# Reading a nanobody interface with phosphocarrier protein HPr

The nanobody covers a face of HPr built from β-strands and bordered by a helix, where hydrophobic side chains lie among charged ones. Every structure and binding outcome described here is computed, not measured.

Target sequence: MLRAALLTIQTAQNIVIVQEVVVKNQAGLHTRPAAAVVKLASRFKSDFFIEMQGVVINAKSIIGVMSLAAPKGTKLTLKLDGEDADEAARQLVEFFEQGFGEQ

Starting nanobody: EVQVVESGGGLVQPGGSLRLSCAASGFSSGSYIDSIGWYRQAPGNQHERVAIIFRGGFTHYPDSVKGRFTISRDNAKNTGYLQMNSLKSEDTAVYYCATVINTPPGRPYRYWGQGTQVTVSS

Computed backbone of the complex, before any changes:
């Protein structure tokens, strides 16, 4: 039982996704895209953190994401950790690359 | 050859304290520990992350342990610690340390320890 659970943990979580993105939309990471990022991230079981200039926040928290106050052009590091981290990262990176669907 | 070793588990009475240690070794020069996390699993339950600390000192805890558990790290020793205070019977579980090790230019990898039993019982 414990050994089977350990093997499951080790197999599913040996890789951590770390991806850099750039804020592409004109208005930056304001309330609307911040809420959308949290909503998208909450579809996944993986933990999600964003690092900006050495400061890490919990990116499943709208307060955390908004605290970044990241304008257009800001480099962010996405850190995804969990069994669905690959797919979560793919969708989150694409959302950032699309400028959150904004100009 | 990367090794992660937990220690410090044991039997303690409700309200008691334990300090877990997580030592990482066997990674190459130029590599570093990005984060240290503690996870627990009780029989019949899914695992739960109870603490994580990043290289810059940022920590995160779920509500179930916030205020009672404190994670710290000693970067010079490549070791993390979990101070568990005000322990309750529901904290009984096997506790696993996981370290995320960055090995540029390669991908970061998470390495798990073997687990250490914590039992909170009268």
């Amino acid at each position: 039982m414990l050994r089977a659970a350990l093997l499951t943990i080790q197999t599913a979580q040996n890789i951590v996704i770390v991806q850099e993105v750039v804020v592409k939309n004109q208005a930056g990471l304001h309330t609307r895209p911040a809420a959308a990022v949290v909503k998208l991230a909450s579809r996944f079981k993986s933990d999600f953190f964003i690092e900006m200039q050495g400061v890490v926040i919990n990116a499943k928290s709208i307060i955390g994401v908004m605290s970044l106050a990241a304008p257009k052009g800001t480099k962010l590091t996405l850190k995804l950790d969990g069994e669905d981290a690959d797919e979560a990262a793919r969708q989150l990176v694409e959302f950032f690359e699309q400028g959150f669907g904004e100009q | 050859e990367v090794q992660v070793v937990e220690s410090g588990g044991g039997l303690v009475q409700p309200g008691g304290s334990l300090r877990l240690s997580c030592a990482a070794s066997g990674f190459s020069s130029g590599s570093y520990i990005d984060s240290i996390g503690w996870y627990r699993q009780a029989p019949g339950n899914q695992h739960e992350r109870v603490a994580i600390i990043f290289r810059g000192g940022f920590t995160h805890y779920p509500d179930s342990v916030k205020g009672r558990f404190t994670i710290s790290r000693d970067n010079a020793k490549n070791t993390g610690y979990l101070q568990m205070n005000s322990l309750k019977s529901e904290d009984t579980a096997v506790y696993y340390c996981a370290t995320v090790i960055n090995t540029p230019p390669g991908r970061p990898y998470r390495y798990w320890g073997q687990g250490t039993q914590v039992t909170v019982s009268s």

Numbering runs sequentially along each chain, without an antibody scheme. At the start, the nanobody's CDR2 loop lies over target F49, V56, I57 and N58, while CDR3 follows the target from Q13 to V18. Residues belong to the nanobody unless assigned to the target. Each mutant is compared with the parent, the best design so far.

## 1. F58D

Problem: What happens when F58D puts an acid in place of a CDR2 ring?

Solution: Predicted affinity is higher, and F58D is carried forward. F58 rests against target F49, V56 and I57. D58 keeps only the V56 contact but adds a hydrogen bond to that residue's backbone, which may explain the gain. The pose also shifts, bringing H60 against target I57 and breaking Y39's hydrogen bond to target D81.

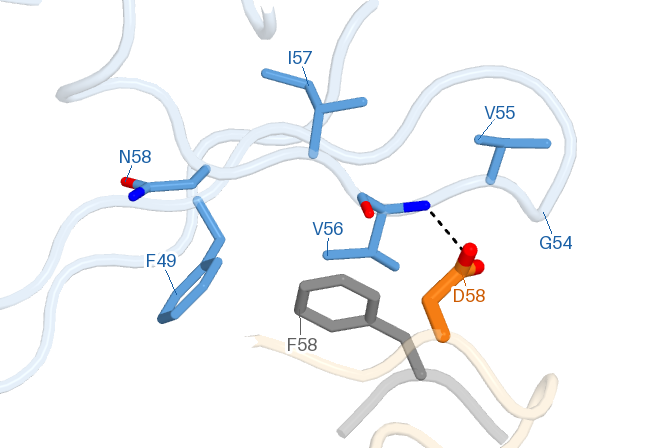
F58D near target F49, V56 and I57, with the old side chain gray, the new one orange and target residues blue. Throughout, dashed lines are the polar contacts of just the one model drawn; some don't hold up in repeat predictions, and the text doesn't count them.

## 2. G106I

Problem: How does G106I, which adds a branched side chain to CDR3, fare?

Solution: Predicted affinity is about the same, so the parent stays. Neither residue makes steady contact with HPr.

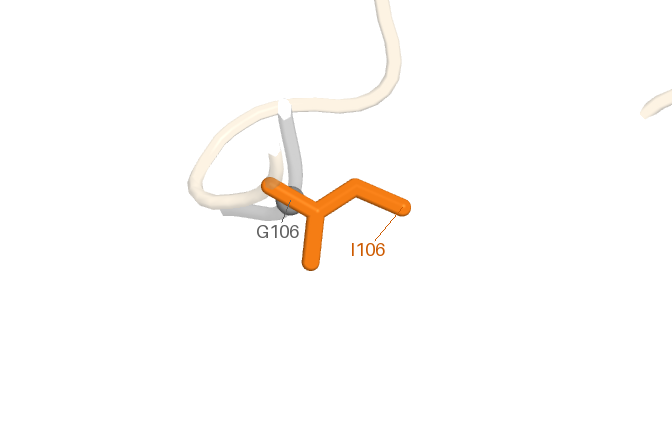
G106I, with the old binder overlaid on the new pose and no target residue close enough to draw.

## 3. Y109L

Problem: What does the aromatic-to-aliphatic mutation Y109L do in CDR3?

Solution: The prediction hardly moves, and the parent is retained. Y109 has no steady partner here, and leucine only grazes target N14. Nearby, R110 and W112 gain contact with target Q13, while W112 loses a hydrogen bond to target N14.

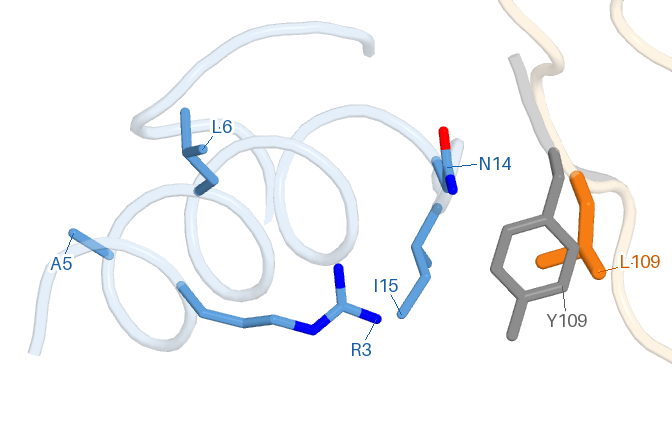
Y109L near target L6, N14 and I15.

## 4. R107G+R110E

Problem: What follows when R107G+R110E replaces two CDR3 arginines?

Solution: The predicted loss is large, and the mutant has no reliable pose. In the parent, R107 merely brushes the target, whereas R110 forms a salt bridge with target D81 and a hydrogen bond to the backbone of target Q13. Glutamate would plausibly repel that aspartate, though neither mutation is tested alone.

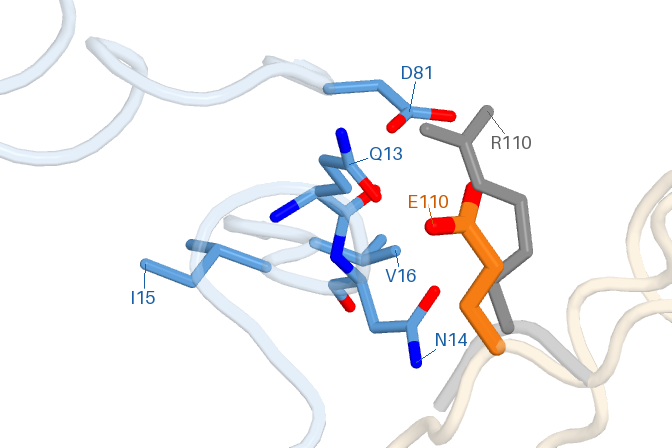
R110E overlaid on the parent's pose, near target Q13, N14 and D81.

## 5. H60F

Problem: How does exchanging one CDR2 ring for another, H60F, affect the design?

Solution: It brings a predicted gain and becomes the parent. H60 touches target F49, I57 and N58 and hydrogen-bonds to the backbone of target V56. Phenylalanine gives up that bond but packs against all four residues, suggesting that this largely hydrophobic patch prefers a nonpolar ring.

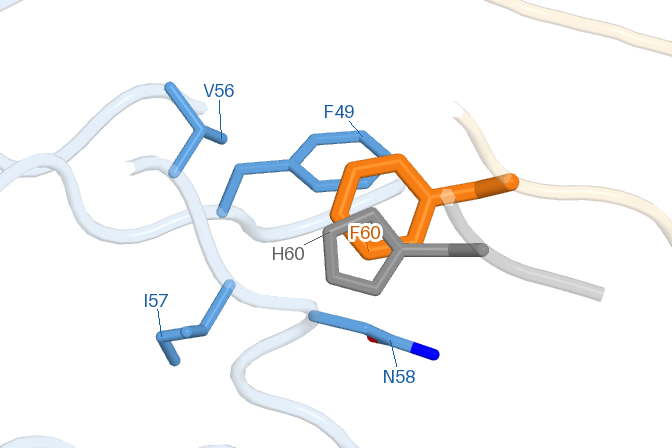
H60F beside target F49, V56, I57 and N58.

## 6. P104S

Problem: What is the effect of P104S, which removes a CDR3 proline?

Solution: Predicted affinity is essentially unchanged, and the parent stands. Neither proline nor serine engages the target consistently.

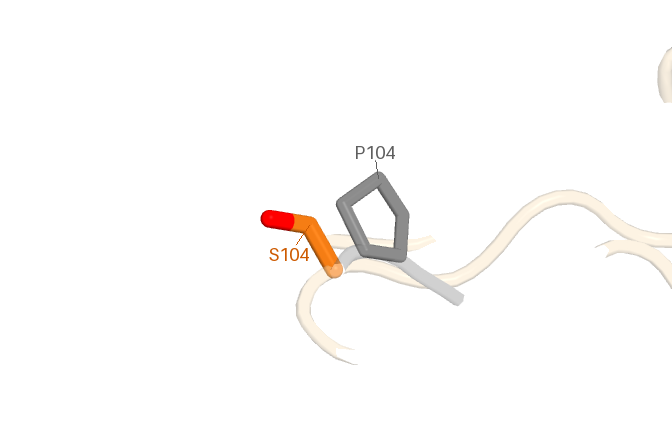
P104S, with no target residue near enough to show.

## 7. Y109V

Problem: Where does Y109V, a smaller side chain in CDR3, rank?

Solution: It is level with the parent in predicted affinity and is not kept. Y109 now leans on target N14, but valine loses that contact at no apparent cost.

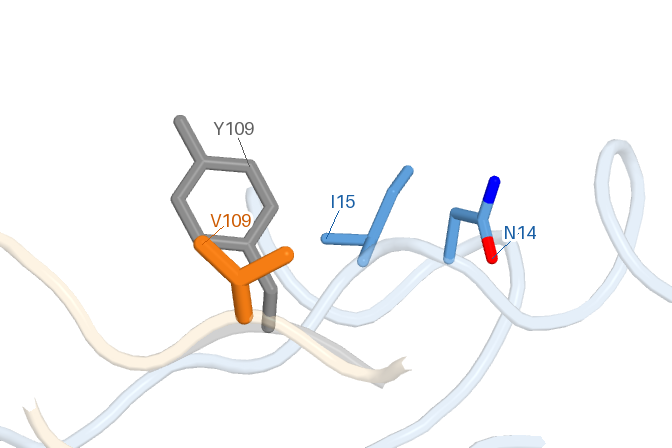
Y109V near target N14 and I15.

## 8. F54N+D58W

Problem: What happens when F54N+D58W removes one CDR2 aromatic residue and adds another?

Solution: Predicted affinity is far lower, with no dependable placement on HPr. The parent's F54 sits against target F49 and V56, and D58 hydrogen-bonds to the latter's backbone. Lost hydrophobic packing, a lost bond or crowding by tryptophan could each contribute.

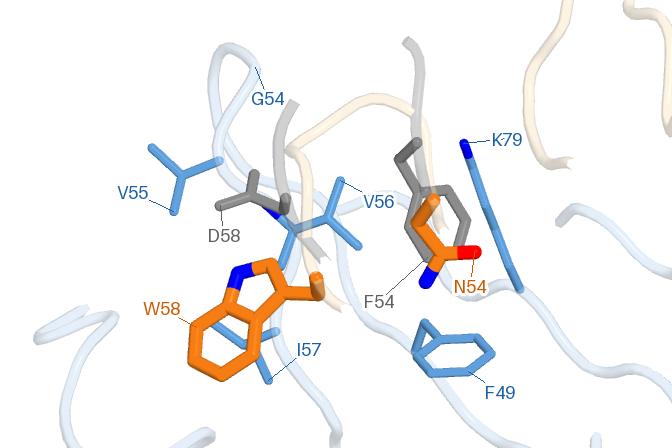
F54N+D58W near target F49, V56 and K79.

## 9. D58T+Y109V

Problem: How does D58T+Y109V, spanning CDR2 and CDR3, compare with the parent?

Solution: The result is a predicted loss. T58 still touches target V56 but lacks the backbone hydrogen bond, and V109 again leaves target N14. A new salt bridge from R107 to target D86 does not compensate. Because Y109V alone is neutral in this parent, D58T is the likely cause.

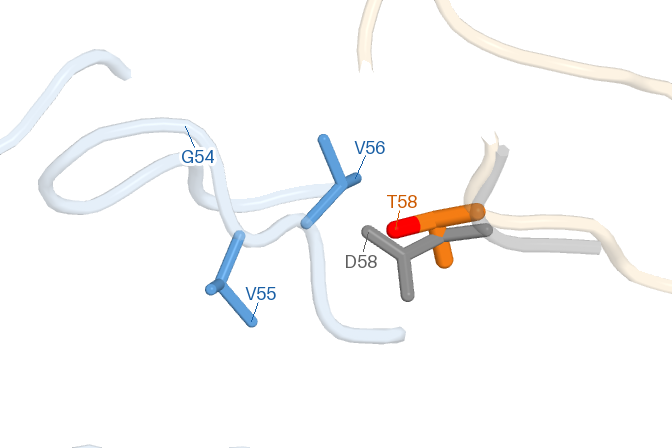
D58T beside target G54, V55 and V56.

## 10. R110K

Problem: What does the charge-preserving CDR3 mutation R110K do?

Solution: Predicted affinity is higher, so R110K joins the parent. Lysine keeps the salt bridge with target D81 and trades the hydrogen bond to target Q13's backbone for packing against target V16 and D81. Its slimmer tip may fit better where an acid adjoins a hydrophobic residue.

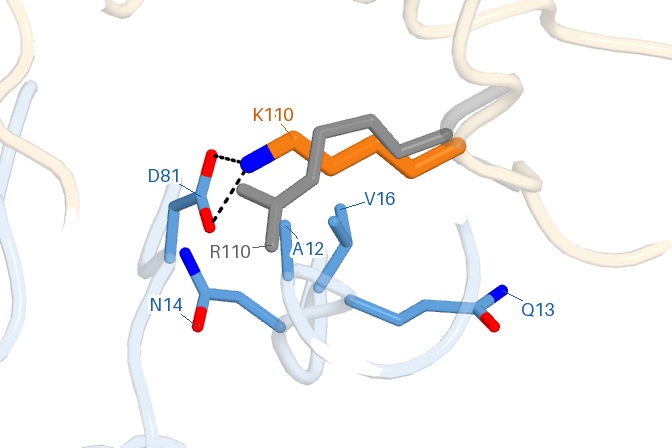
R110K near target Q13, V16 and D81.

## 11. F60G

Problem: What comes of removing a CDR2 side chain with F60G?

Solution: Predicted affinity is lower. Glycine keeps none of the ring's contacts with target F49, V56, I57 and N58. The pose shifts, and target V56 also loses its packing with F54 and its hydrogen bond with D58. Although Y32 gains a hydrogen bond to target E51, the hydrophobic contacts seem to matter more.

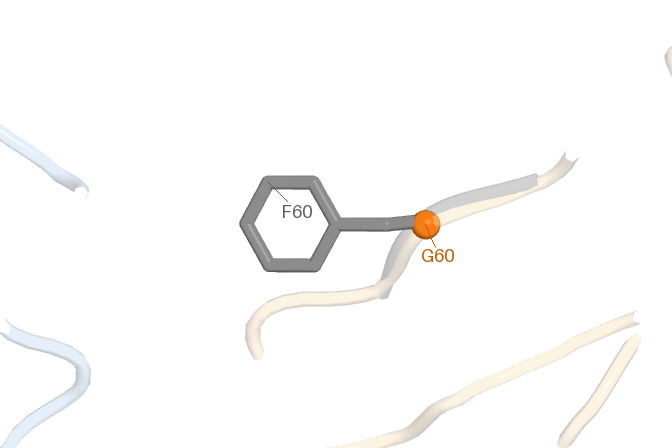
F60G, with the old binder overlaid on the new pose and no target residue within drawing range.

## 12. F54V+G56S

Problem: How does CDR2 respond to F54V+G56S?

Solution: A large predicted loss follows, and no convincing complex emerges. In the parent, F54 covers target F49 and V56, while G56 skims target G54. Valine may be too short to replace the ring, or serine may disturb the loop; this mutant cannot separate the two.

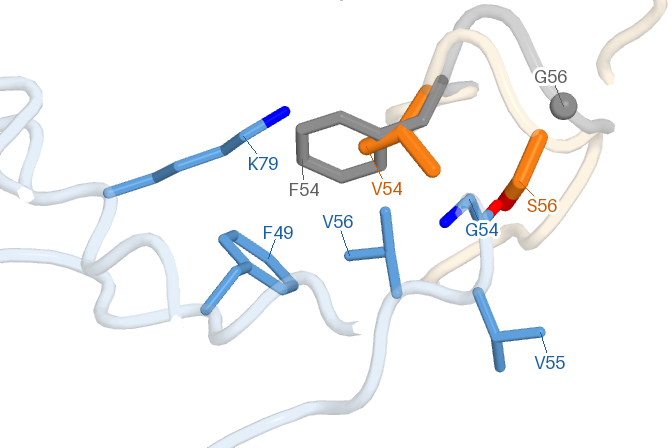
F54V+G56S overlaid on the parent's pose, near target F49, G54 and V56.

## 13. P108A

Problem: What does P108A, replacing a CDR3 proline with alanine, change?

Solution: Predicted affinity holds steady, and the parent remains. Proline's contact with target V18 gives way to a backbone hydrogen bond with target V16. As the pose shifts, K110 gains a backbone bond to target N14 but stops packing against target V16. These and other exchanges may cancel out.

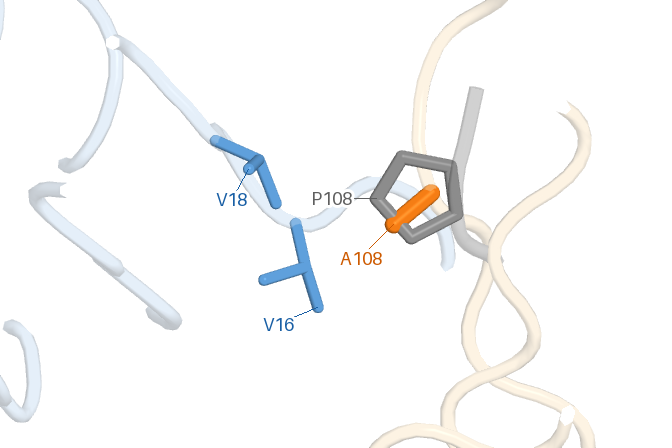
P108A beside target V16 and V18.

## 14. D34Q+K110Y

Problem: What happens when D34Q+K110Y neutralizes a charge in both CDR1 and CDR3?

Solution: Predicted affinity is much lower, and the pose becomes uncertain. The parent pairs D34 with target K79 and K110 with target D81. Neither replacement can form a salt bridge, a likely explanation, though each mutation's share is unknown.

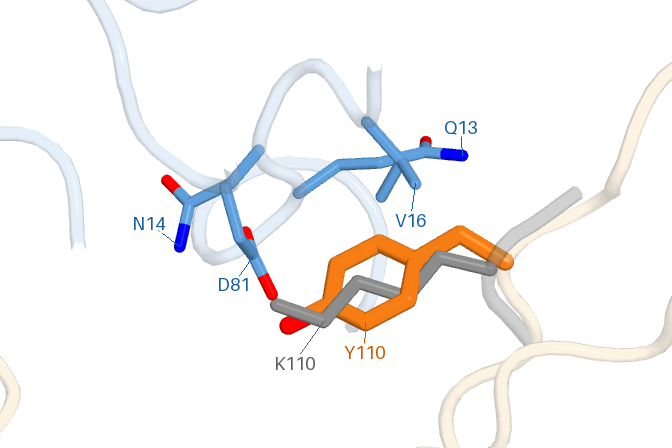
K110Y overlaid on the parent's pose, near target V16 and D81.

## 15. G56Y

Problem: How does adding a CDR2 ring through G56Y turn out?

Solution: There is no clear predicted gain or loss, so glycine stays. Tyrosine turns a glancing contact with target G54 into packing, apparently to little effect.

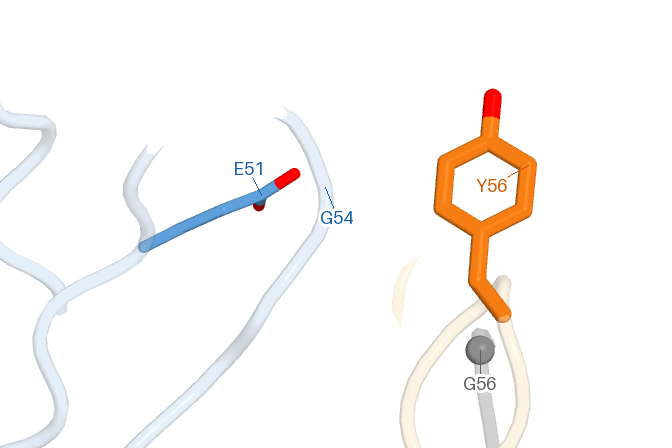
G56Y near target E51 and G54.

## 16. F54R

Problem: What does F54R, a positive charge in CDR2, do to the design?

Solution: This mutation alone causes a large predicted loss and leaves no trustworthy pose. Arginine probably replaces the ring poorly against hydrophobic target F49 and V56, and nearby target K79 may repel it. A need for the ring would also fit the mutants containing F54N and F54V.

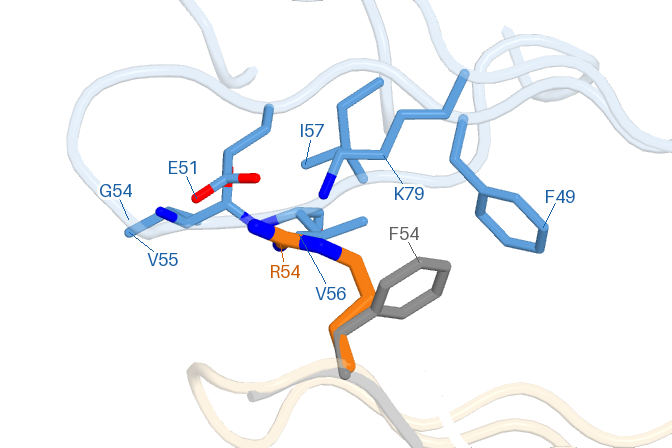
F54R overlaid on the parent's pose, near target F49, V56 and K79.

## 17. N102I+P105G

Problem: How does CDR3 respond to N102I+P105G?

Solution: The pair yields a predicted gain, and both mutations are kept. N102 has no steady partner, whereas I102 meets target V18, and P108 gains contact with target V16. Position 105 makes no lasting contact before or after. Added hydrophobic packing may help, as may a more flexible loop, but neither mutation is isolated.

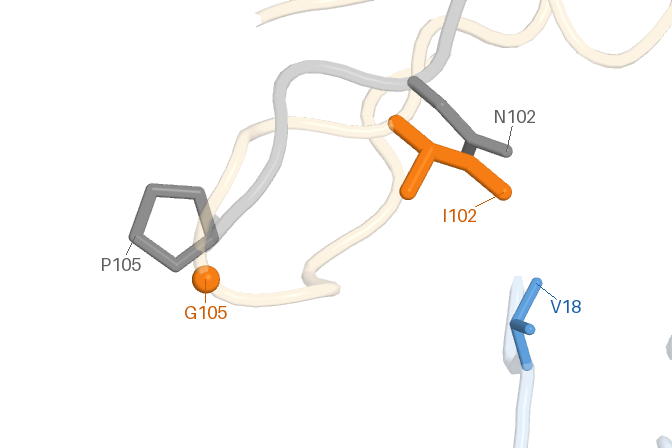
N102I+P105G, shown with target V18.

## The resulting design

The best design carries F58D+H60F+N102I+P105G+R110K. Its interface is confidently modelled, and its predicted affinity is far higher than the starting nanobody's.

Final sequence: EVQVVESGGGLVQPGGSLRLSCAASGFSSGSYIDSIGWYRQAPGNQHERVAIIFRGGDTFYPDSVKGRFTISRDNAKNTGYLQMNSLKSEDTAVYYCATVIITPGGRPYKYWGQGTQVTVSS

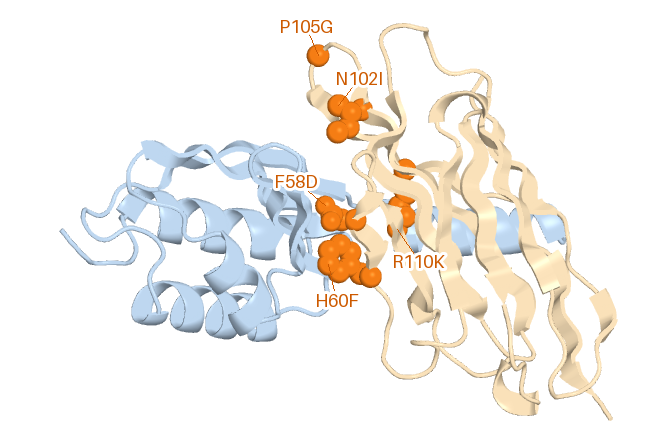
The final complex, with the target pale blue, the binder pale orange and side chains that differ from the start as orange spheres.

## What HPr wants from a binder

The predictions favor phenylalanines at nanobody positions 54 and 60, covering the hydrophobic patch around target F49 and V56. At position 58 they prefer aspartate, which hydrogen-bonds to the target backbone, over phenylalanine or threonine.

They also favor complementary charges. Lysine suits position 110, opposite target D81, better than arginine does. The best design retains salt bridges from D34 to target K79 and from R49 to target D47, although neither is tested alone. Nonpolar V100, I102 and P108 cover the target strand from V16 to V18, while positions 56, 104, 106, 108 and 109 tolerate the single mutations tried.

The predictions argue against losing either CDR2 phenylalanine or the hydrogen bond at 58 and, on the evidence of paired mutations, against an acidic or bulky neutral residue at 110.